Target, the chromosomal replication initiator DnaA C-terminal domain-containing protein from Mesorhizobium: MKRVAEKSRPKRVATTLHAMIKQRGIPEWVRQIVRETCIEYGVPMVRVLGACRRAEVCLARYAAIYRVKHIRRRASAKKIGEWFGRDHTSVFFALARHAEITGRPSLTRYALVSCANPKRRPKPRKIR

Starting nanobody, numbered sequentially along the chain: EVQLVESGGGLVQAGGSLRLSCVASGITISNTDLAWYRQPPGNERDWVATIFPRFTVYADSVKGRFTVSRDNAKNTLYLQMNSLEPEDTATYYCWDLIRDIWGQGTLVTVSS

Folding the sequences together gives this model.
């Protein structure tokens, strides 16, 4: 007995904005954040909620995820991931990345750790 | 030394309206993210609305009844509350999301 690949599943294909929102149960306030963030960044909402990996779309997605977590601090990374079609590790990355890019406060210690101690920071060194 | 000071709370009958103010000092309100939260008696703080520089987001329970606005000349954030219900009874707080600074709160009591 063989499991079919993900692509061959004859399930709801969440290829449109409405289908993704309905399937994921995205709350109205989250949809407001995503919509307005997309306007701010000049990218389509369907791409932010979809799988697009273009840099400008990713930046908007990171911003939207950050804003959602900042408002609902008790919302888990897993739950936020369900709304955005991402796993919790991707959510932690988005939170850490947006905070780093914009200079905004860190929202969780786990987001900092999951970003693999960025090598961009100067190492402490002895004066010679 | 950022300060947020809420005012405008009081007693109002159900169905009534009230406008809360949050006066900011030490920051320019157009350059930060500000929010309204409320804490009903004996309960945890609950999110009401957040204003970002270019848009506002409302909790689903208040959308259509509450409106956030700002007056940049007075460096003041407003919360217009219409169609008030007893369940809206709470201490209302203004919050600077970026600096994690809260005001002292203003009490709103909605009587039946």
């Amino acid at each position: 007995m063989k499991r079919v690949a993900e692509k061959s599943r004859p399930k709801r294909v969440a290829t449109t904005l409405h289908a993704m929102i309905k399937q994921r149960g995205i709350p109205e306030w989250v949809r407001q954040i995503v919509r307005e963030t997309c306007i701010e960044y000049g990218v389509p909402m369907v791409r932010v909620l979809g799988a697009c990996r273009r840099a400008e779309v990713c930046l908007a997605r990171y911003a939207a995820i950050y804003r959602v977590k900042h408002i609902r601090r008790r919302a888990s990374a897993k739950k936020i991931g369900e709304w955005f079609g991402r796993d919790h590790t991707s959510v932690f990355f988005a939170l850490a990345r947006h905070a780093e890019i914009t200079g905004r406060p860190s929202l969780t210690r786990y987001a900092l750790v999951s970003c693999a101690n960025p090598k961009r920071r100067p190492k402490p060194r002895k004066i010679r | 030394e950022v300060q947020l000071v809420e005012s405008g709370g009081g007693l109002v009958q159900a169905g009534g309206s009230l406008r809360l103010s949050c006066v900011a000092s030490g920051i320019t309100i157009s350059n930060t993210d500000l929010a309204w939260y409320r804490q009903p008696p004996g309960n945890e703080r609950d999110w009401v609305a957040t204003i970002f520089p270019r848009f506002t987001v409302y909790a689903d329970s208040v959308k259509g009844r509450f409106t956030v606005s700002r007056d940049n000349a007075k460096n003041t954030l407003y919360l217009q509350m219409n169609s008030l219900e007893p369940e809206d009874t709470a201490t209302y707080y203004c919050w600077d999301l970026i600096r994690d600074i809260w005001g002292q709160g203003t009490l709103v009591t909605v009587s039946s």

All structures and binding outcomes here are computed predictions, not measurements.

## Round 1: D100->R

The binder's D100, in CDR3, only grazes target R73. Under D100->R, predicted affinity moves upward, and the edit is kept.

The contacts do not explain the gain. R100 puts a positive charge near R73, while the binder's R54 loses its salt bridge to target E40 and its W95 no longer rests on R73.

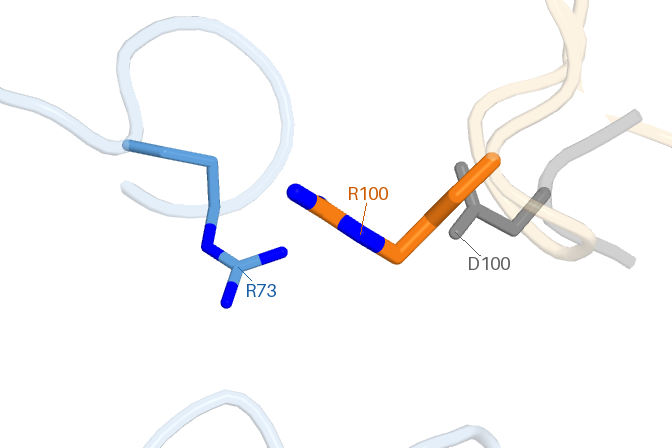
D100->R beside target R73, with the old side chain in gray, the new one in orange and target residues in blue, as in every close-up. In every panel, a dashed line is a polar contact in that particular model; the text counts only contacts that most of the models share.

## Round 2: D33->W

In CDR1, D33 hydrogen-bonds to target H70 and forms a salt bridge with R104. The D33->W variant looks like a far worse binder in the model than the best design so far, and is dropped.

Tryptophan lies against target Y66, R67, H70 and R104, but makes neither polar bond. Broader contact seems a poor trade for a small acid in this basic patch.

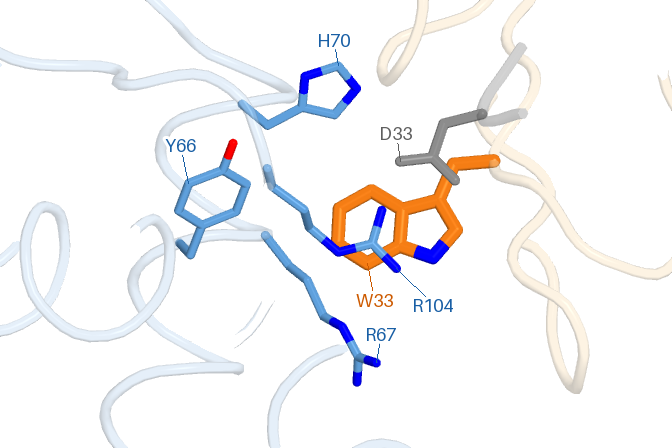
D33->W with target Y66, R67, H70 and R104.

## Round 3: V57->L

CDR2's V57 nestles against W29, Q32 and I33 on a target helix. According to the prediction, V57->L binds far worse than the best design so far, so valine stays.

The variant cannot be placed reliably on the target, leaving no contacts to read. Leucine is also hydrophobic, so its extra length or different branching may be the problem.

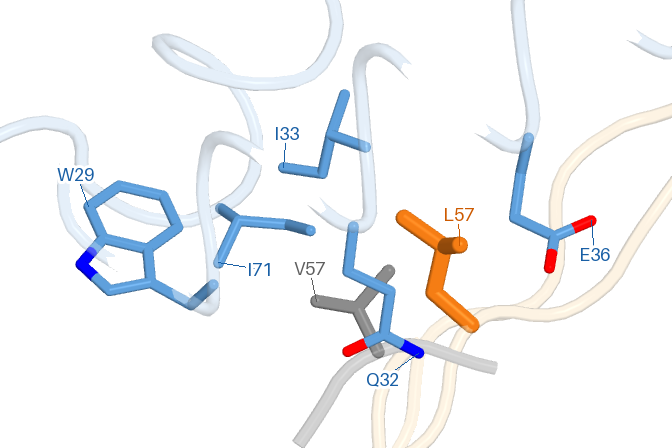
V57->L with target W29, Q32, I33, E36 and I71.

## Round 4: L97->T

L97, in CDR3, leans on target H70. Against the target, L97->T makes for a worse predicted binder and is set aside.

Threonine still touches H70 and adds a hydrogen bond to it. That bond probably does not repay the loss of leucine's nonpolar surface.

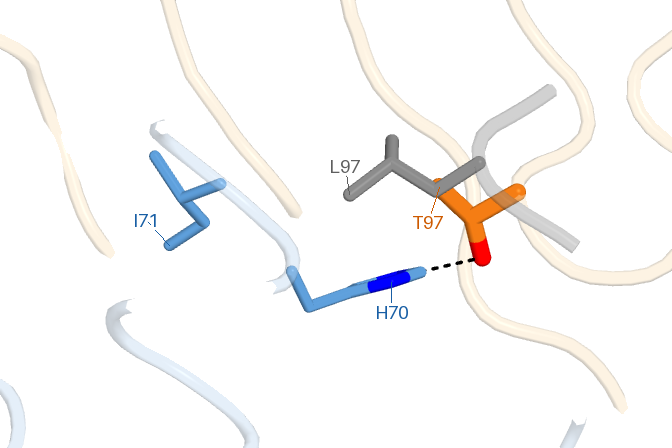
L97->T with target H70 and I71.

## Round 5: F55->Y

F55, in CDR2, lies against target E36 and R67. As far as modelled binding goes, F55->Y is strongly detrimental, and phenylalanine remains.

Tyrosine keeps E36 but loses R67, and the binder's F52 comes away from R67 too. The added hydroxyl may not fit, displacing both rings from the arginine.

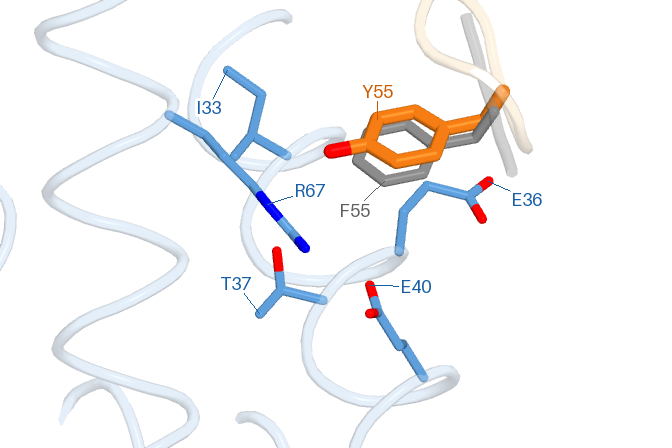
F55->Y with target I33, E36, T37, E40 and R67.

## Round 6: F55->N + Y58->K

Both edits fall in CDR2, where F55 contacts target E36 and R67 and the backbone of Y58 hydrogen-bonds to target Q32. Under the pair, predicted affinity falls sharply, and neither is kept.

No dependable binding arrangement emerges. Replacing aromatic rings with polar side chains may undo the loop's fit, but the effects of the two edits cannot be separated.

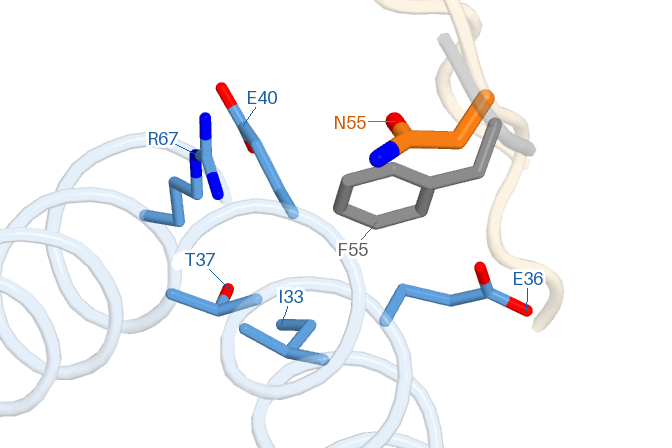
F55->N, with the variant laid onto the earlier design's pose, among target I33, E36, T37, E40 and R67.

## Round 7: Y58->L + L97->I

The binder's Y58 reaches target Q32 through its backbone, and its L97 sits against target H70. In the model, this variant looks like a worse binder than the best design so far, and is discarded.

L58 only brushes target W29, and the binder's T56 takes over the backbone bond to Q32. I97 still meets H70. With contacts so similar, neither the cause nor the responsible edit is clear.

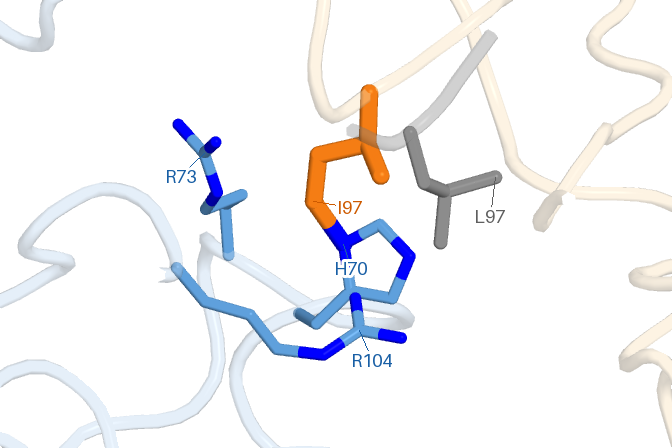
L97->I, with the old binder laid onto the new pose, near target H70, R73 and R104.

## Round 8: I98->V

CDR3's I98 makes only glancing contact with target H70, R104 and P105. The prediction has I98->V binding about as well as the best design so far, which stands unchanged.

Valine skims the same residues, and the binder's R54 regains its salt bridge to target E40. The methyl group removed was probably contributing little.

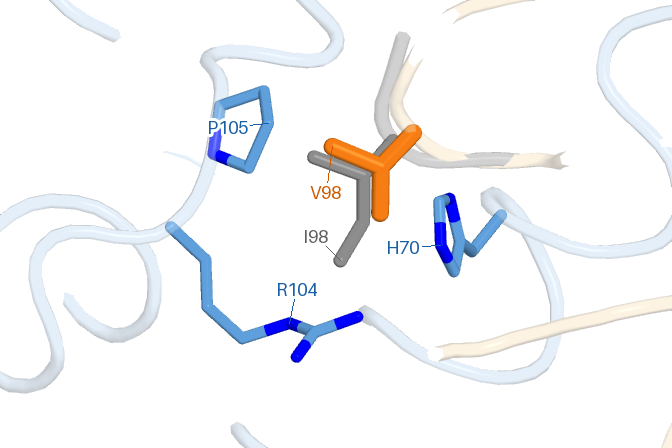
I98->V with target H70, R104 and P105.

## Round 9: R100->E

The binder's R100 sits near the like charge of target R73. R100->E makes for a worse predicted binder, so arginine is retained.

Glutamate does form a salt bridge with R73, which leaves the result unexplained by the contacts. Both acids seen here fare worse than arginine, so the nearest charge pair is a poor guide to this position.

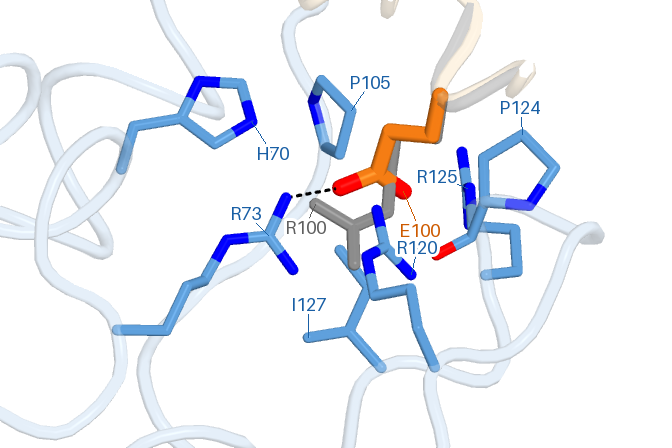
R100->E, with the old binder laid onto the new pose, near target H70, R73, P105 and the C-terminal stretch from R120 to I127.

## Round 10: F52->Y + V57->H

In CDR2, F52 rests against target R67 and I71, and V57 against W29, Q32 and I33. For predicted binding, the pair is highly detrimental and is not carried forward.

The model finds no trustworthy placement. Both edits add size and polarity next to hydrophobic target residues, and either could be responsible.

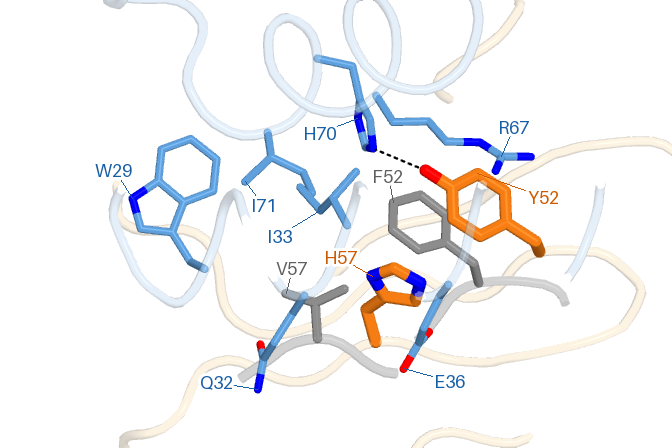
F52->Y + V57->H with target W29, Q32, I33, E36, R67, H70 and I71.

## Round 11: L97->F + I98->D

In CDR3, L97 contacts target H70, while I98 just brushes H70, R104 and P105. Under these edits, computed affinity rises, and both join the best design so far.

F97 spans H70 and I71, and D98 forms a salt bridge with R104 while resting against P105. The binder's D33 settles against H70, though its D60 loses a hydrogen bond to the backbone of target W29. A wider nonpolar face and an acid beside an arginine are both plausible gains, but the credit cannot be divided.

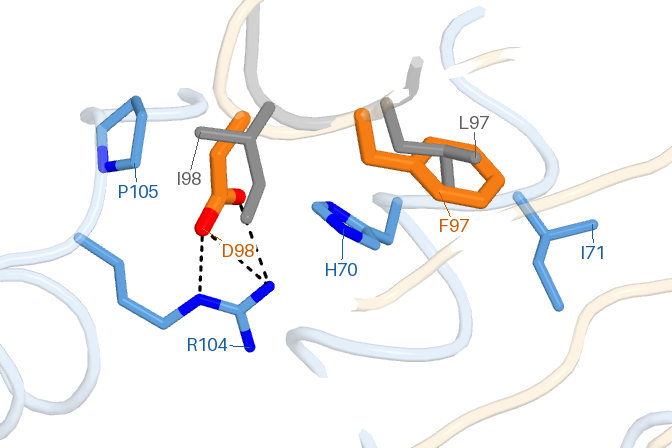
L97->F + I98->D with target H70, I71, R104 and P105.

## Round 12: F55->S

The binder's F55 still covers target E36 and R67. The F55->S variant is modelled as a worse binder than the best design so far, and is dropped.

Serine reaches only E36, and the binder's V57 loses target W29. New contacts from binder Y58 to target Q32 and from binder D60 to target E28 evidently do not compensate. Tyrosine also lost R67, which suggests that this contact is part of phenylalanine's value.

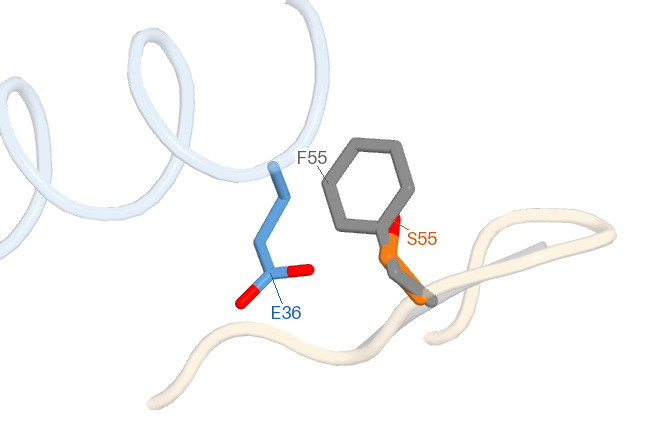
F55->S, with the old binder laid onto the new pose, beside target E36.

## Round 13: F97->K

The binder's F97 lies across target H70 and I71. According to the prediction, F97->K binds worse than the best design so far, so the ring stays.

Lysine keeps H70 but not I71, and the binder's D33 loses its hydrogen bond to H70. Binder Y58 and D60 gain contacts around target E28, W29 and Q32. A flexible, charged chain is probably a poor cover for the H70 and I71 surface.

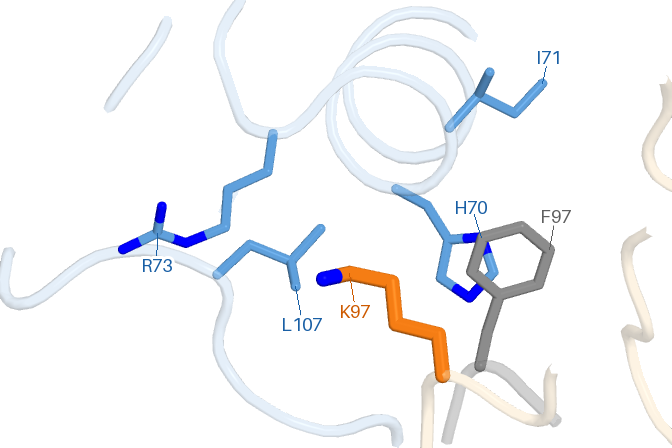
F97->K with target H70, I71, R73 and L107.

## Round 14: T56->E

T56, in CDR2, hardly reaches target Q32. T56->E makes for a better predicted binder and is carried forward.

Glutamate is just as marginal against Q32, so local contacts do not explain the gain. Over in CDR3, R100 acquires a hydrogen bond to the backbone of target S106. A small adjustment of the whole binder, or general attraction to this basic target, might contribute.

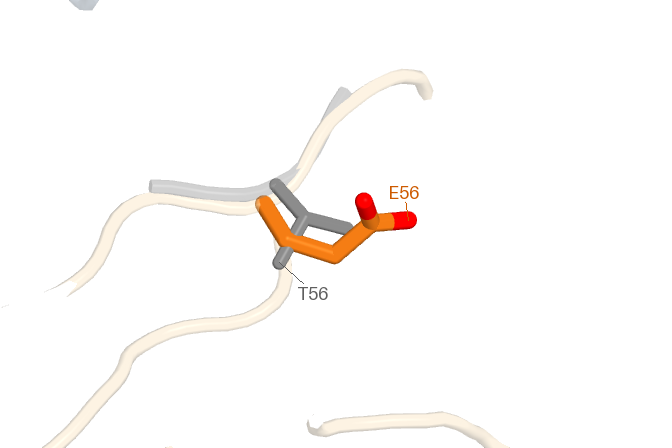
T56->E, with no target residue close enough to be drawn.

## Round 15: V57->L

This edit returns on a binder that now carries E56, F97 and D98, with V57 still against target W29, Q32 and I33. For modelled binding, V57->L is detrimental, and valine is kept.

Leucine touches Q32, I33 and I71 but leaves W29. The binder's framework also loses contacts: Y37 with the backbone of target I71, W47 with W29, and K63 with E28. The longer side chain may prop the surfaces apart.

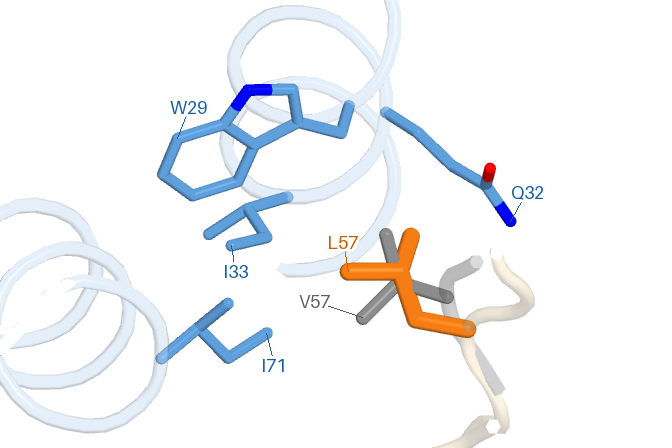
V57->L with target W29, Q32, I33 and I71.

## Round 16: V57->F + R100->H

The binder's V57 fits against target W29, Q32 and I33, while its R100 lies near R73 and bonds to the backbone of S106. Under the pair, predicted affinity drops steeply, and both edits are discarded.

The binder shifts on the target. F57 meets W29, I33 and I71, and H100 rests on P105 without the S106 bond. Binder D33 leaves H70, gaining a salt bridge to R67, while T50 picks up H70 and Y37 loses its bond to I71. Crowding at 57 would fit the leucine results, but H100 may share the blame.

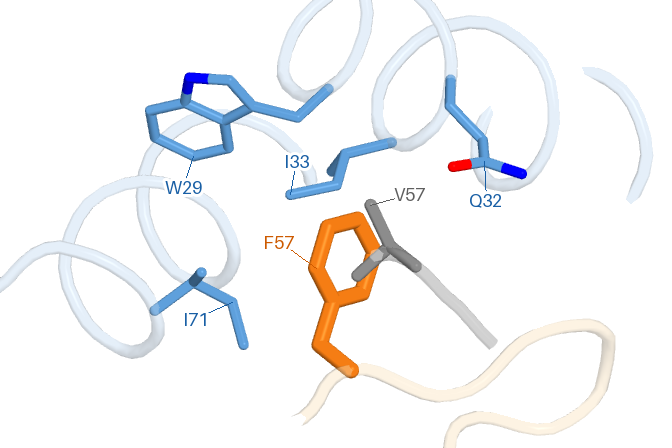
V57->F with target W29, Q32, I33 and I71.

## Round 17: F97->Q + D98->E

In CDR3, F97 covers target H70 and I71, and D98 pairs with R104 and touches P105. The modelled variant looks like a far worse binder than the best design so far, and is not kept.

Q97 contacts H70 and R73 but not I71. E98 keeps P105 yet loses the salt bridge despite its unchanged charge. The hydrogen bonds from binder D33 to H70 and from R100 to S106 also go. Lost nonpolar cover and an overlong acid could each contribute.

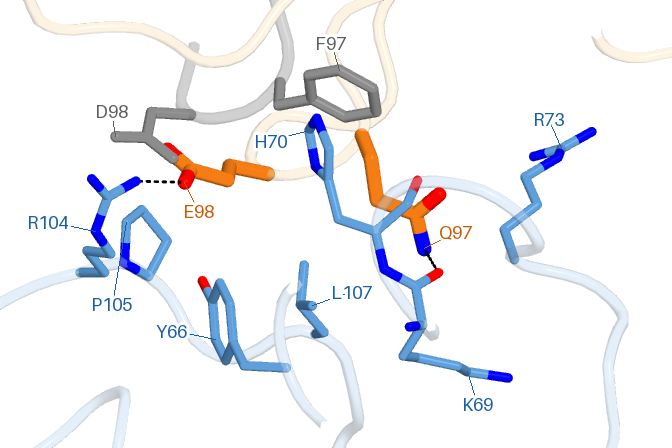
F97->Q + D98->E with target Y66, K69, H70, R73, R104, P105 and L107.

## What this target wants

The best design overall comes from round 14 and carries T56->E + L97->F + I98->D + D100->R. It is predicted to bind far better than the start, and its interface is modelled with confidence.

Final sequence: EVQLVESGGGLVQAGGSLRLSCVASGITISNTDLAWYRQPPGNERDWVATIFPRFEVYADSVKGRFTVSRDNAKNTLYLQMNSLEPEDTATYYCWDFDRRIWGQGTLVTVSS

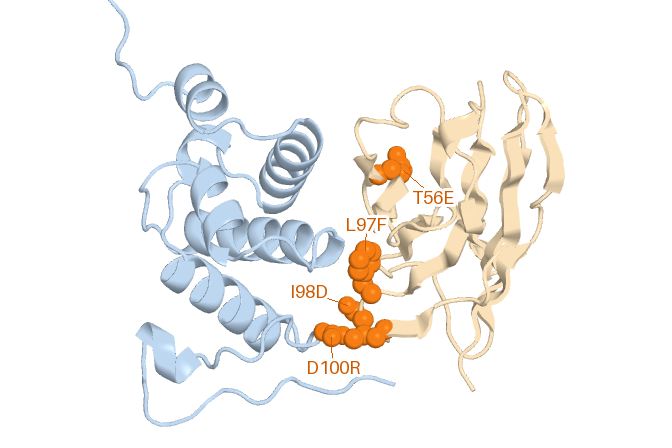
The whole final complex, with the target in pale blue, the binder in pale orange and side chains that differ from the start as orange spheres.

The predictions favor closely fitted nonpolar side chains against the target's helices. On the binder, that means a compact valine at 57 against W29, Q32 and I33, and phenylalanines at 55 against I33, E36 and R67 and at 97 across H70 and I71. Binder F52, W47 and T50 complete the cover of I71, though none was edited alone.

Around that core, the predictions favor short acids at binder 33 and 98, both paired with target R104. They also prefer R100 and E56, for reasons the contacts leave uncertain. Untested framework residues supply further polar links: Y37 to the backbone of target I71, E44 to R74, and K63 to E28.

The predictions argue against larger residues at 57, tyrosine or small polar residues at 55, polar residues at 97, tryptophan at 33 and acids at 100. An added hydrogen bond or salt bridge does not by itself signal better predicted binding, as T97 and E100 show.